The target is the archaeal molybdopterin synthase sulfur carrier subunit.

Target sequence: MKVRVLLFATFREVAGTSSLDVELPSGVTVIDVLERLTEIFGEGFKRLLFKEGGKLGDYVRIAVNKSYLRIPEELRRTVCDGDEIAIFPPASGG

Starting nanobody, numbered sequentially along the chain: EVQLVESGGGVVQPGGSLRLSCVASRIPVSLISIAWYRQTPGNQRDWLATISRRGRTYYADSVKGRFTVSRDNAKNTVYLQMNSLRPEDTALYYCRDEARQYWGQGTLVTVSS

All structures and effects on binding here are computed estimates, untested by experiment.

## Mutant 1

Q: What does T50H+S52M+A99F do to the starting design?

A: The model makes binding far less likely and finds no reliable pose. Originally, CDR2's T50 grazes target R36, S52 rests against target E39, and CDR3's A99 meets target F41. All three replacements are bulkier, so crowding is plausible.

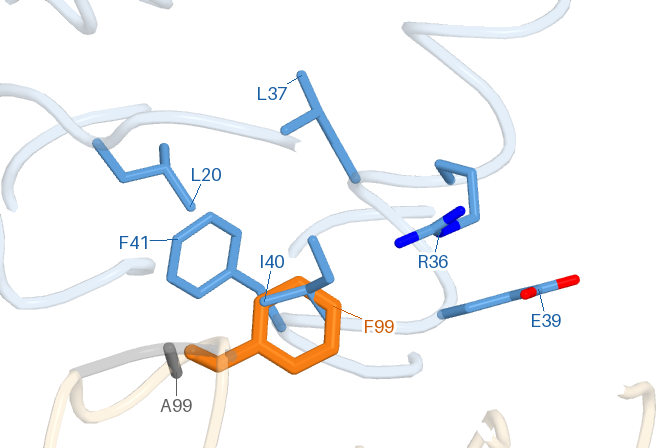
A99F laid onto the earlier pose near I40 and F41, with the old side chain gray, the new orange and target residues blue. Only one of the repeated predictions is pictured each time, with dashes for its possible hydrogen bonds; the text goes by what most predictions agree on, which may be fewer bonds.

## Mutant 2

Q: How does R53H+R54D+E98P fare?

A: It is less likely to bind, by the model, and its placement is uncertain. In CDR2, R53 lies against target E39 and G42, and R54 sits near the like-charged target K46. Aspartate might ease that repulsion, but proline cannot keep the salt bridge from CDR3's E98 to target R36.

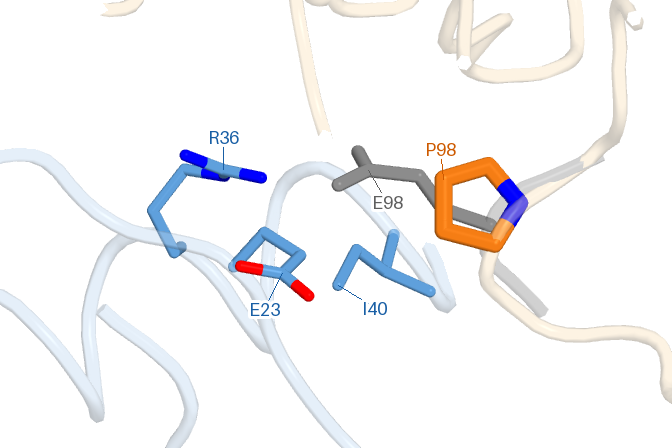
E98P laid onto the earlier pose near target R36 and I40.

## Mutant 3

Q: What about R53K+R54K+Y58H?

A: Predicted binding becomes far less likely, with no dependable pose. The lysines keep CDR2's charge, but histidine replaces Y58, which covers target P25 and R36 and hydrogen-bonds to target E39. The shorter ring or the missing arginine head groups could be responsible.

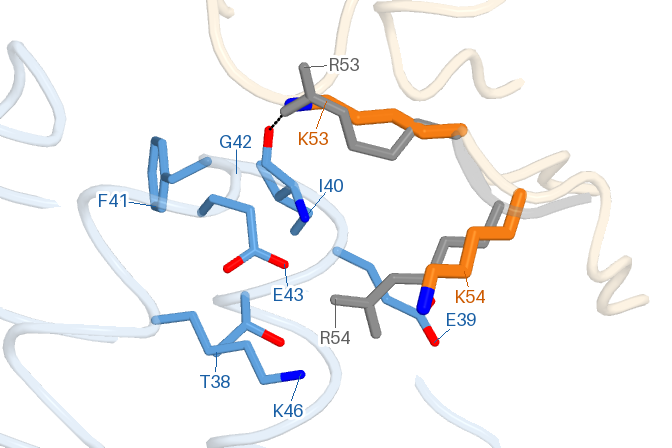
R53K and R54K near target E39, G42 and K46.

## Mutant 4

Q: What happens with E98D alone?

A: This mutant is far less likely to bind, by the model, which cannot place it confidently. E98 pairs with target R36 and leans on target I40. Aspartate has the same charge but is one carbon shorter, suggesting that reach matters.

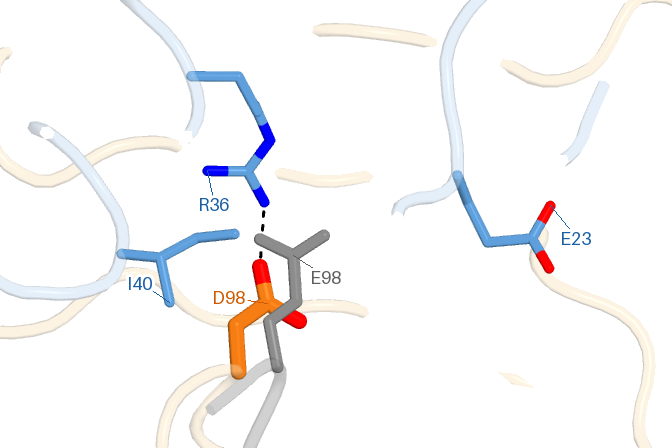
E98D beside target R36 and I40.

## Mutant 5

Q: And R54E+Y58N+A99N?

A: The modelled chance of binding falls sharply, and no clear pose emerges. Glutamate could complement target K46, but the asparagines remove the ring over target P25 and R36 and put a polar group by target F41. Their separate effects are unknown.

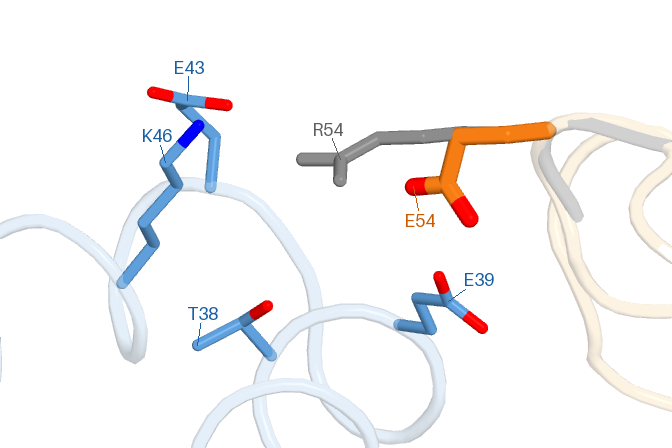
R54E laid onto the earlier pose near target E39 and K46.

## Mutant 6

Q: What does R53D do by itself?

A: Binding is far less likely, by the model, and the pose is unresolved. R53 lies along target E39 and G42. A short acid probably loses that packing and repels E39.

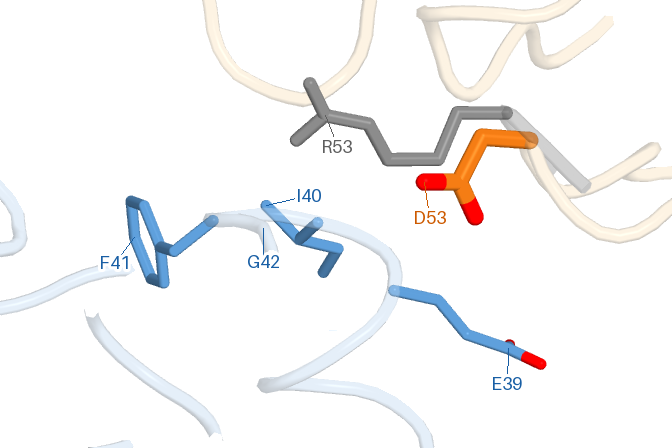
R53D near target E39 and G42.

## Mutant 7

Q: Does R56K make a difference?

A: The predicted likelihood of binding is about the same, so the starting design remains the running best. Either basic side chain at this CDR2 position only brushes target E39.

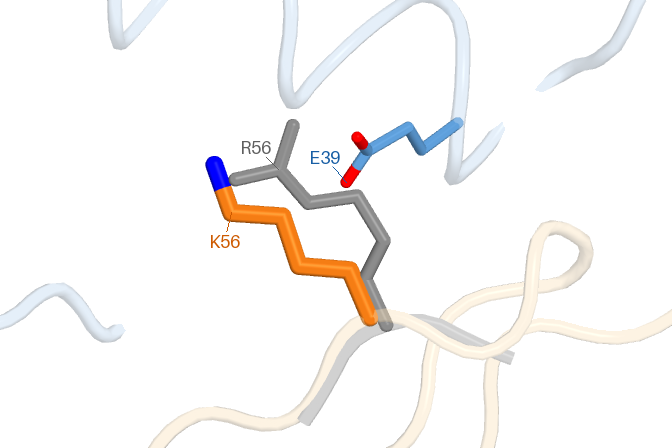
R56K near target E39.

## Mutant 8

Q: What follows from T50S?

A: The nanobody is more likely to bind, by the model, and this becomes the running best. T50 only grazes target R36, whereas S50 hydrogen-bonds to it. Dropping the methyl group may let the hydroxyl turn toward the arginine.

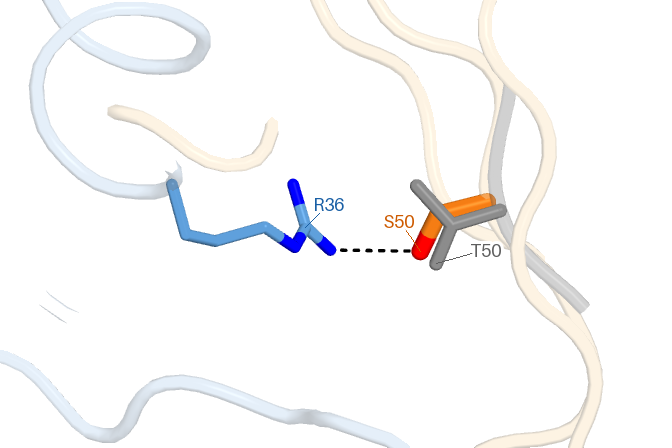
T50S beside target R36.

## Mutant 9

Q: With S50 in place, how does S33R+S52T+E98I fare?

A: The model finds it less likely to bind, in a different pose. CDR1's S33 skims target R36, E39 and I40, whereas R33 forms a salt bridge with target E43. T52 loses most of serine's contact with target E39. I98 abandons target R36 and I40 to lie against F41 and G42, with a backbone hydrogen bond to E43. The new contacts apparently fail to repay the old.

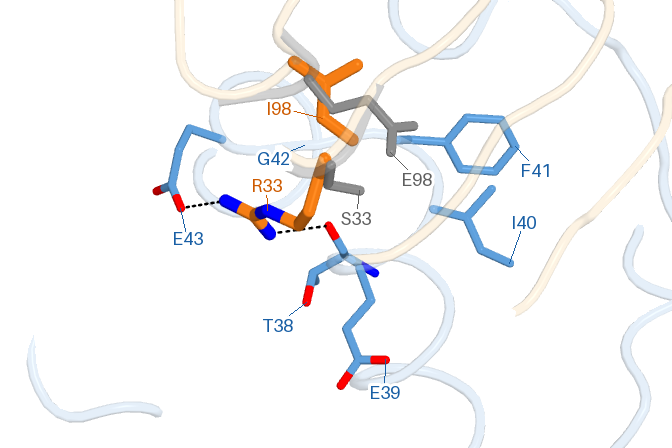
E98I and S33R near target F41, G42 and E43, with the old binder laid onto the new pose.

## Mutant 10

Q: What does E98D do alongside S50?

A: It is less likely to bind than the running best, by the model. D98 keeps both the salt bridge to target R36 and the contact with I40. Elsewhere, binder S33 gains a hydrogen bond to R36 and Y58 reaches target L24, but S50 loses its bond to R36, and R53 its bond to the target E39 backbone. The shorter acid may hold its partner only by shifting the neighbouring contacts.

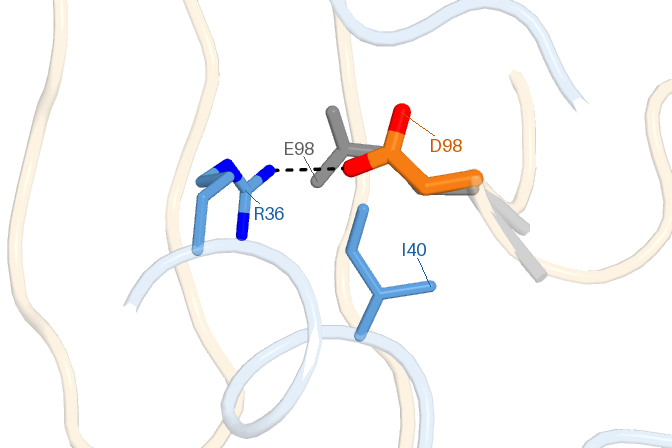
E98D with target R36 and I40.

## Mutant 11

Q: What about S33N+Y58E+A99D?

A: By the model, binding is far less likely, with no trustworthy pose. Binder position 33 grows beside target I40, an acid replaces the ring bonded to target E39, and another faces the hydrophobic target F41. Either new charge could be costly.

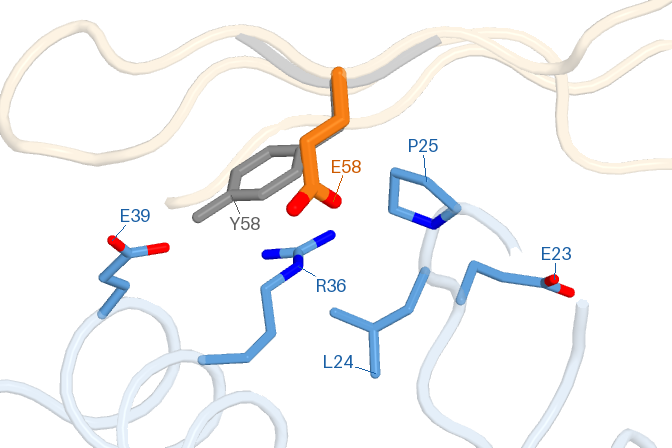
Y58E laid onto the earlier pose near target P25, R36 and E39.

## Mutant 12

Q: How does S50T+S52T+A99P turn out?

A: It is far less likely to bind, by the model, and lacks a settled pose. S50T undoes the mutation that brought a hydrogen bond to target R36, T52 adds branching beside target E39, and proline constrains CDR3 at target F41. The starting design tolerates T50, so the other mutations probably contribute.

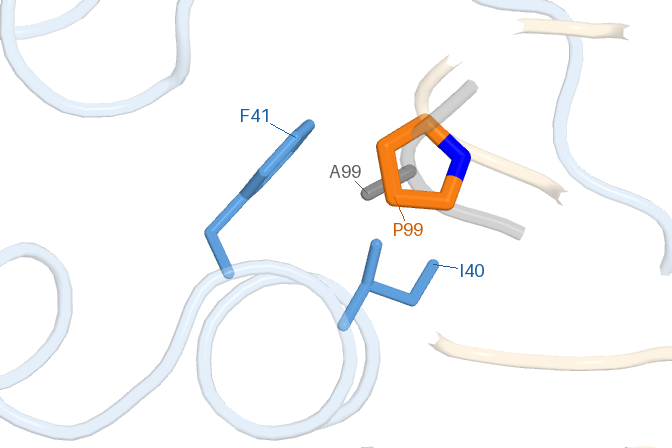
A99P beside target I40 and F41.

## Mutant 13

Q: And S33L+R53L+Y58R?

A: Binding looks far less likely to the model, which offers no firm pose. In the running best, R53 hydrogen-bonds to the backbone of target E39 and I40, which leucine's side chain cannot do. L33 adds bulk, and R58 brings positive charge to target R36. Any of these could matter.

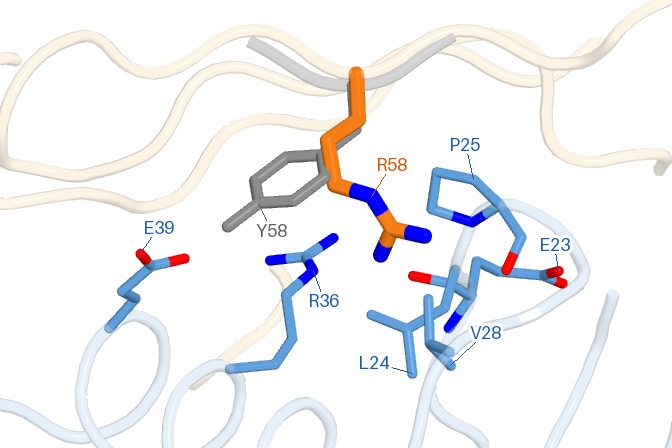
Y58R laid onto the earlier pose near target P25, R36 and E39.

## Mutant 14

Q: What does I32L+R56K+T57E do?

A: It is more likely to bind, by the model, and all three mutations join S50 in the running best. Position 32 in CDR1 and position 57 in CDR2 make no lasting target contact before or after. R56, which by now has a salt bridge to target E39, gives way to a lysine that only brushes it.

Elsewhere, framework D61 gains a hydrogen bond to target S26, and CDR3's Q101 bonds to target T17 and the S19 backbone, while R53 releases the E39 and I40 backbone. The benefit seems indirect, and no single mutation can be credited.

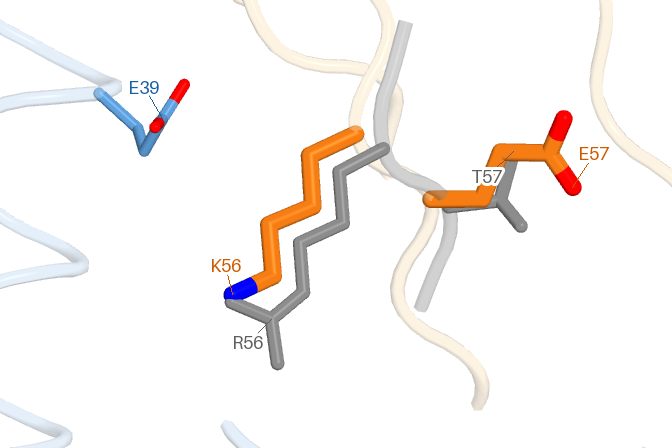
R56K and T57E, with target E39.

## Mutant 15

Q: What happens with Y58A?

A: The mutant is far less likely to bind, by the model, and has no convincing pose. In the running best, Y58 lies against target R36. Aromatic rings pack well on arginine, and alanine probably leaves a gap.

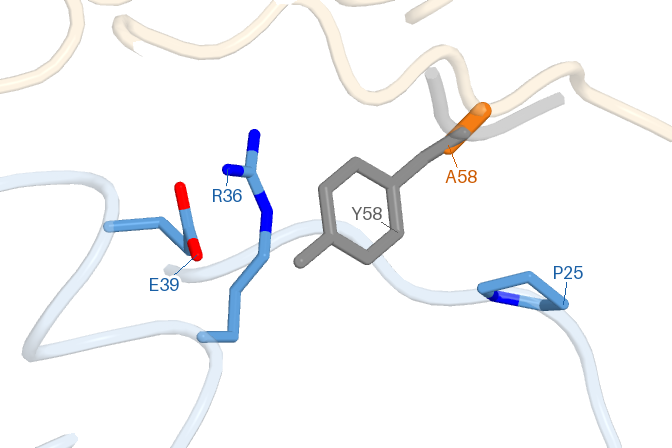
Y58A near target P25, R36 and E39.

## Mutant 16

Q: How does Y58F compare with the running best?

A: The model rates binding as less likely. F58 still rests on target R36, so the contacts do not explain the drop. Tyrosine's hydroxyl appears to add something beyond the ring.

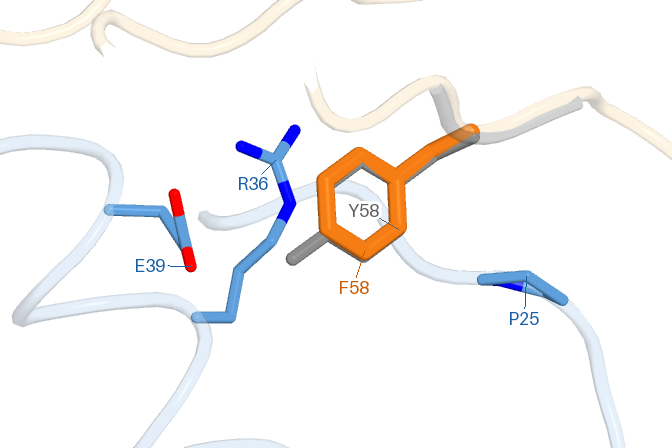
Y58F near target P25, R36 and E39.

## Mutant 17

Q: What about the neighbouring Y59F?

A: It is about as likely to bind, by the model, and is not carried forward. Either ring at this CDR2 position scarcely reaches target P25. Binder Q101 loses its hydrogen bond to target T17, with little apparent cost.

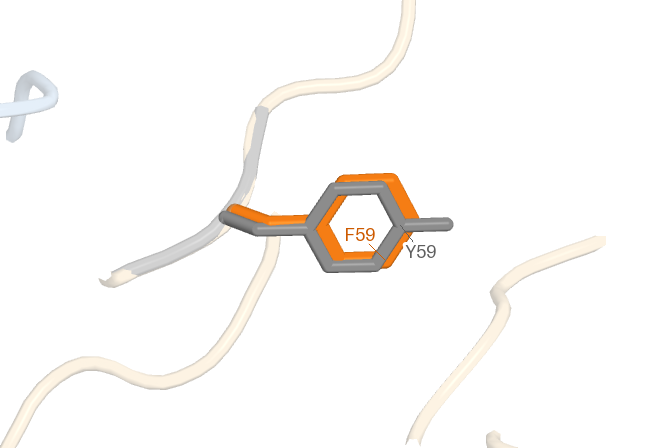
Y59F, with no target residue close enough to be drawn.

## Mutant 18

Q: What does A99V do?

A: It makes binding less likely, by the model. A99 now nestles against target I40 and F41, while valine keeps only F41. Binder S33 also loses target I40, R53 loses target G42, and Q101 loses its bond to target T17. The branched side chain may prop the surfaces apart.

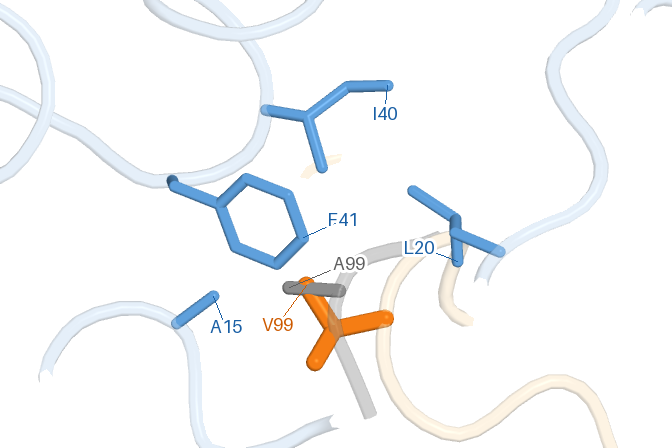
A99V beside target I40 and F41.

## Mutant 19

Q: And Y58R on its own?

A: The predicted chance of binding drops steeply, leaving no reliable pose. Arginine removes the ring from target R36 and sets a like charge beside it, probably adding repulsion to lost packing.

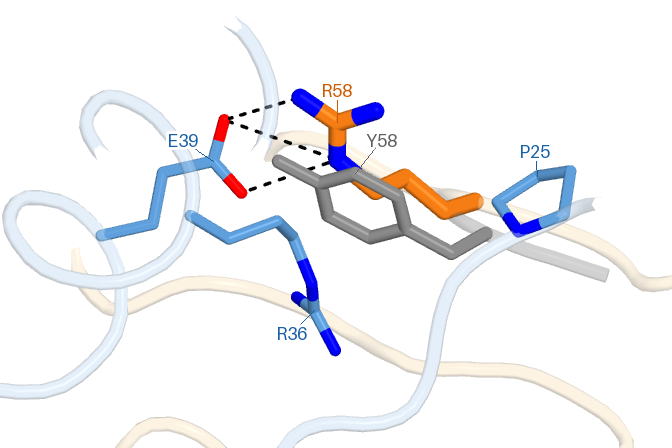
Y58R near target P25, R36 and E39.

## The overall best

Mutant 14 is the overall best, carrying I32L+T50S+R56K+T57E. By the model, it is far more likely to bind than the starting design, though confidence in its interface is moderate.

Final sequence: EVQLVESGGGVVQPGGSLRLSCVASRIPVSLLSIAWYRQTPGNQRDWLASISRRGKEYYADSVKGRFTVSRDNAKNTVYLQMNSLRPEDTALYYCRDEARQYWGQGTLVTVSS

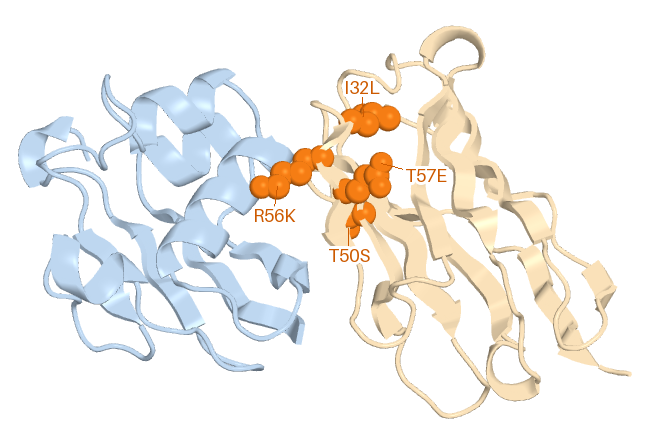
The final complex, with the target pale blue, the binder pale orange and the side chains that differ from the start as orange spheres.

## What this target wants

The predictions favor a binder built around the target helix bearing R36, E39, I40 and F41. Target R36 is best met by glutamate at binder position 98 for a salt bridge, serine at 50 for a hydrogen bond, and tyrosine at 58 for packing. Target I40 and F41 suit a small alanine at 99, with S33 also resting on I40.

In the final model, binder S52 hydrogen-bonds to target E39, and R54 forms a salt bridge with it despite the nearby target K46. Binder R53 lies along target F41 and G42 and bonds to the F41 backbone. Further out, framework Y37 and W47 cover target E23, D61 bonds to target S26, and Q101 engages target T17, S19 and L20, though these binder residues are never varied.

The predictions argue against shortening E98, making position 53 acidic, enlarging A99 even to valine, or replacing Y58, especially with a tiny or positive side chain. Conservative changes at 56 and 59 appear to be tolerated.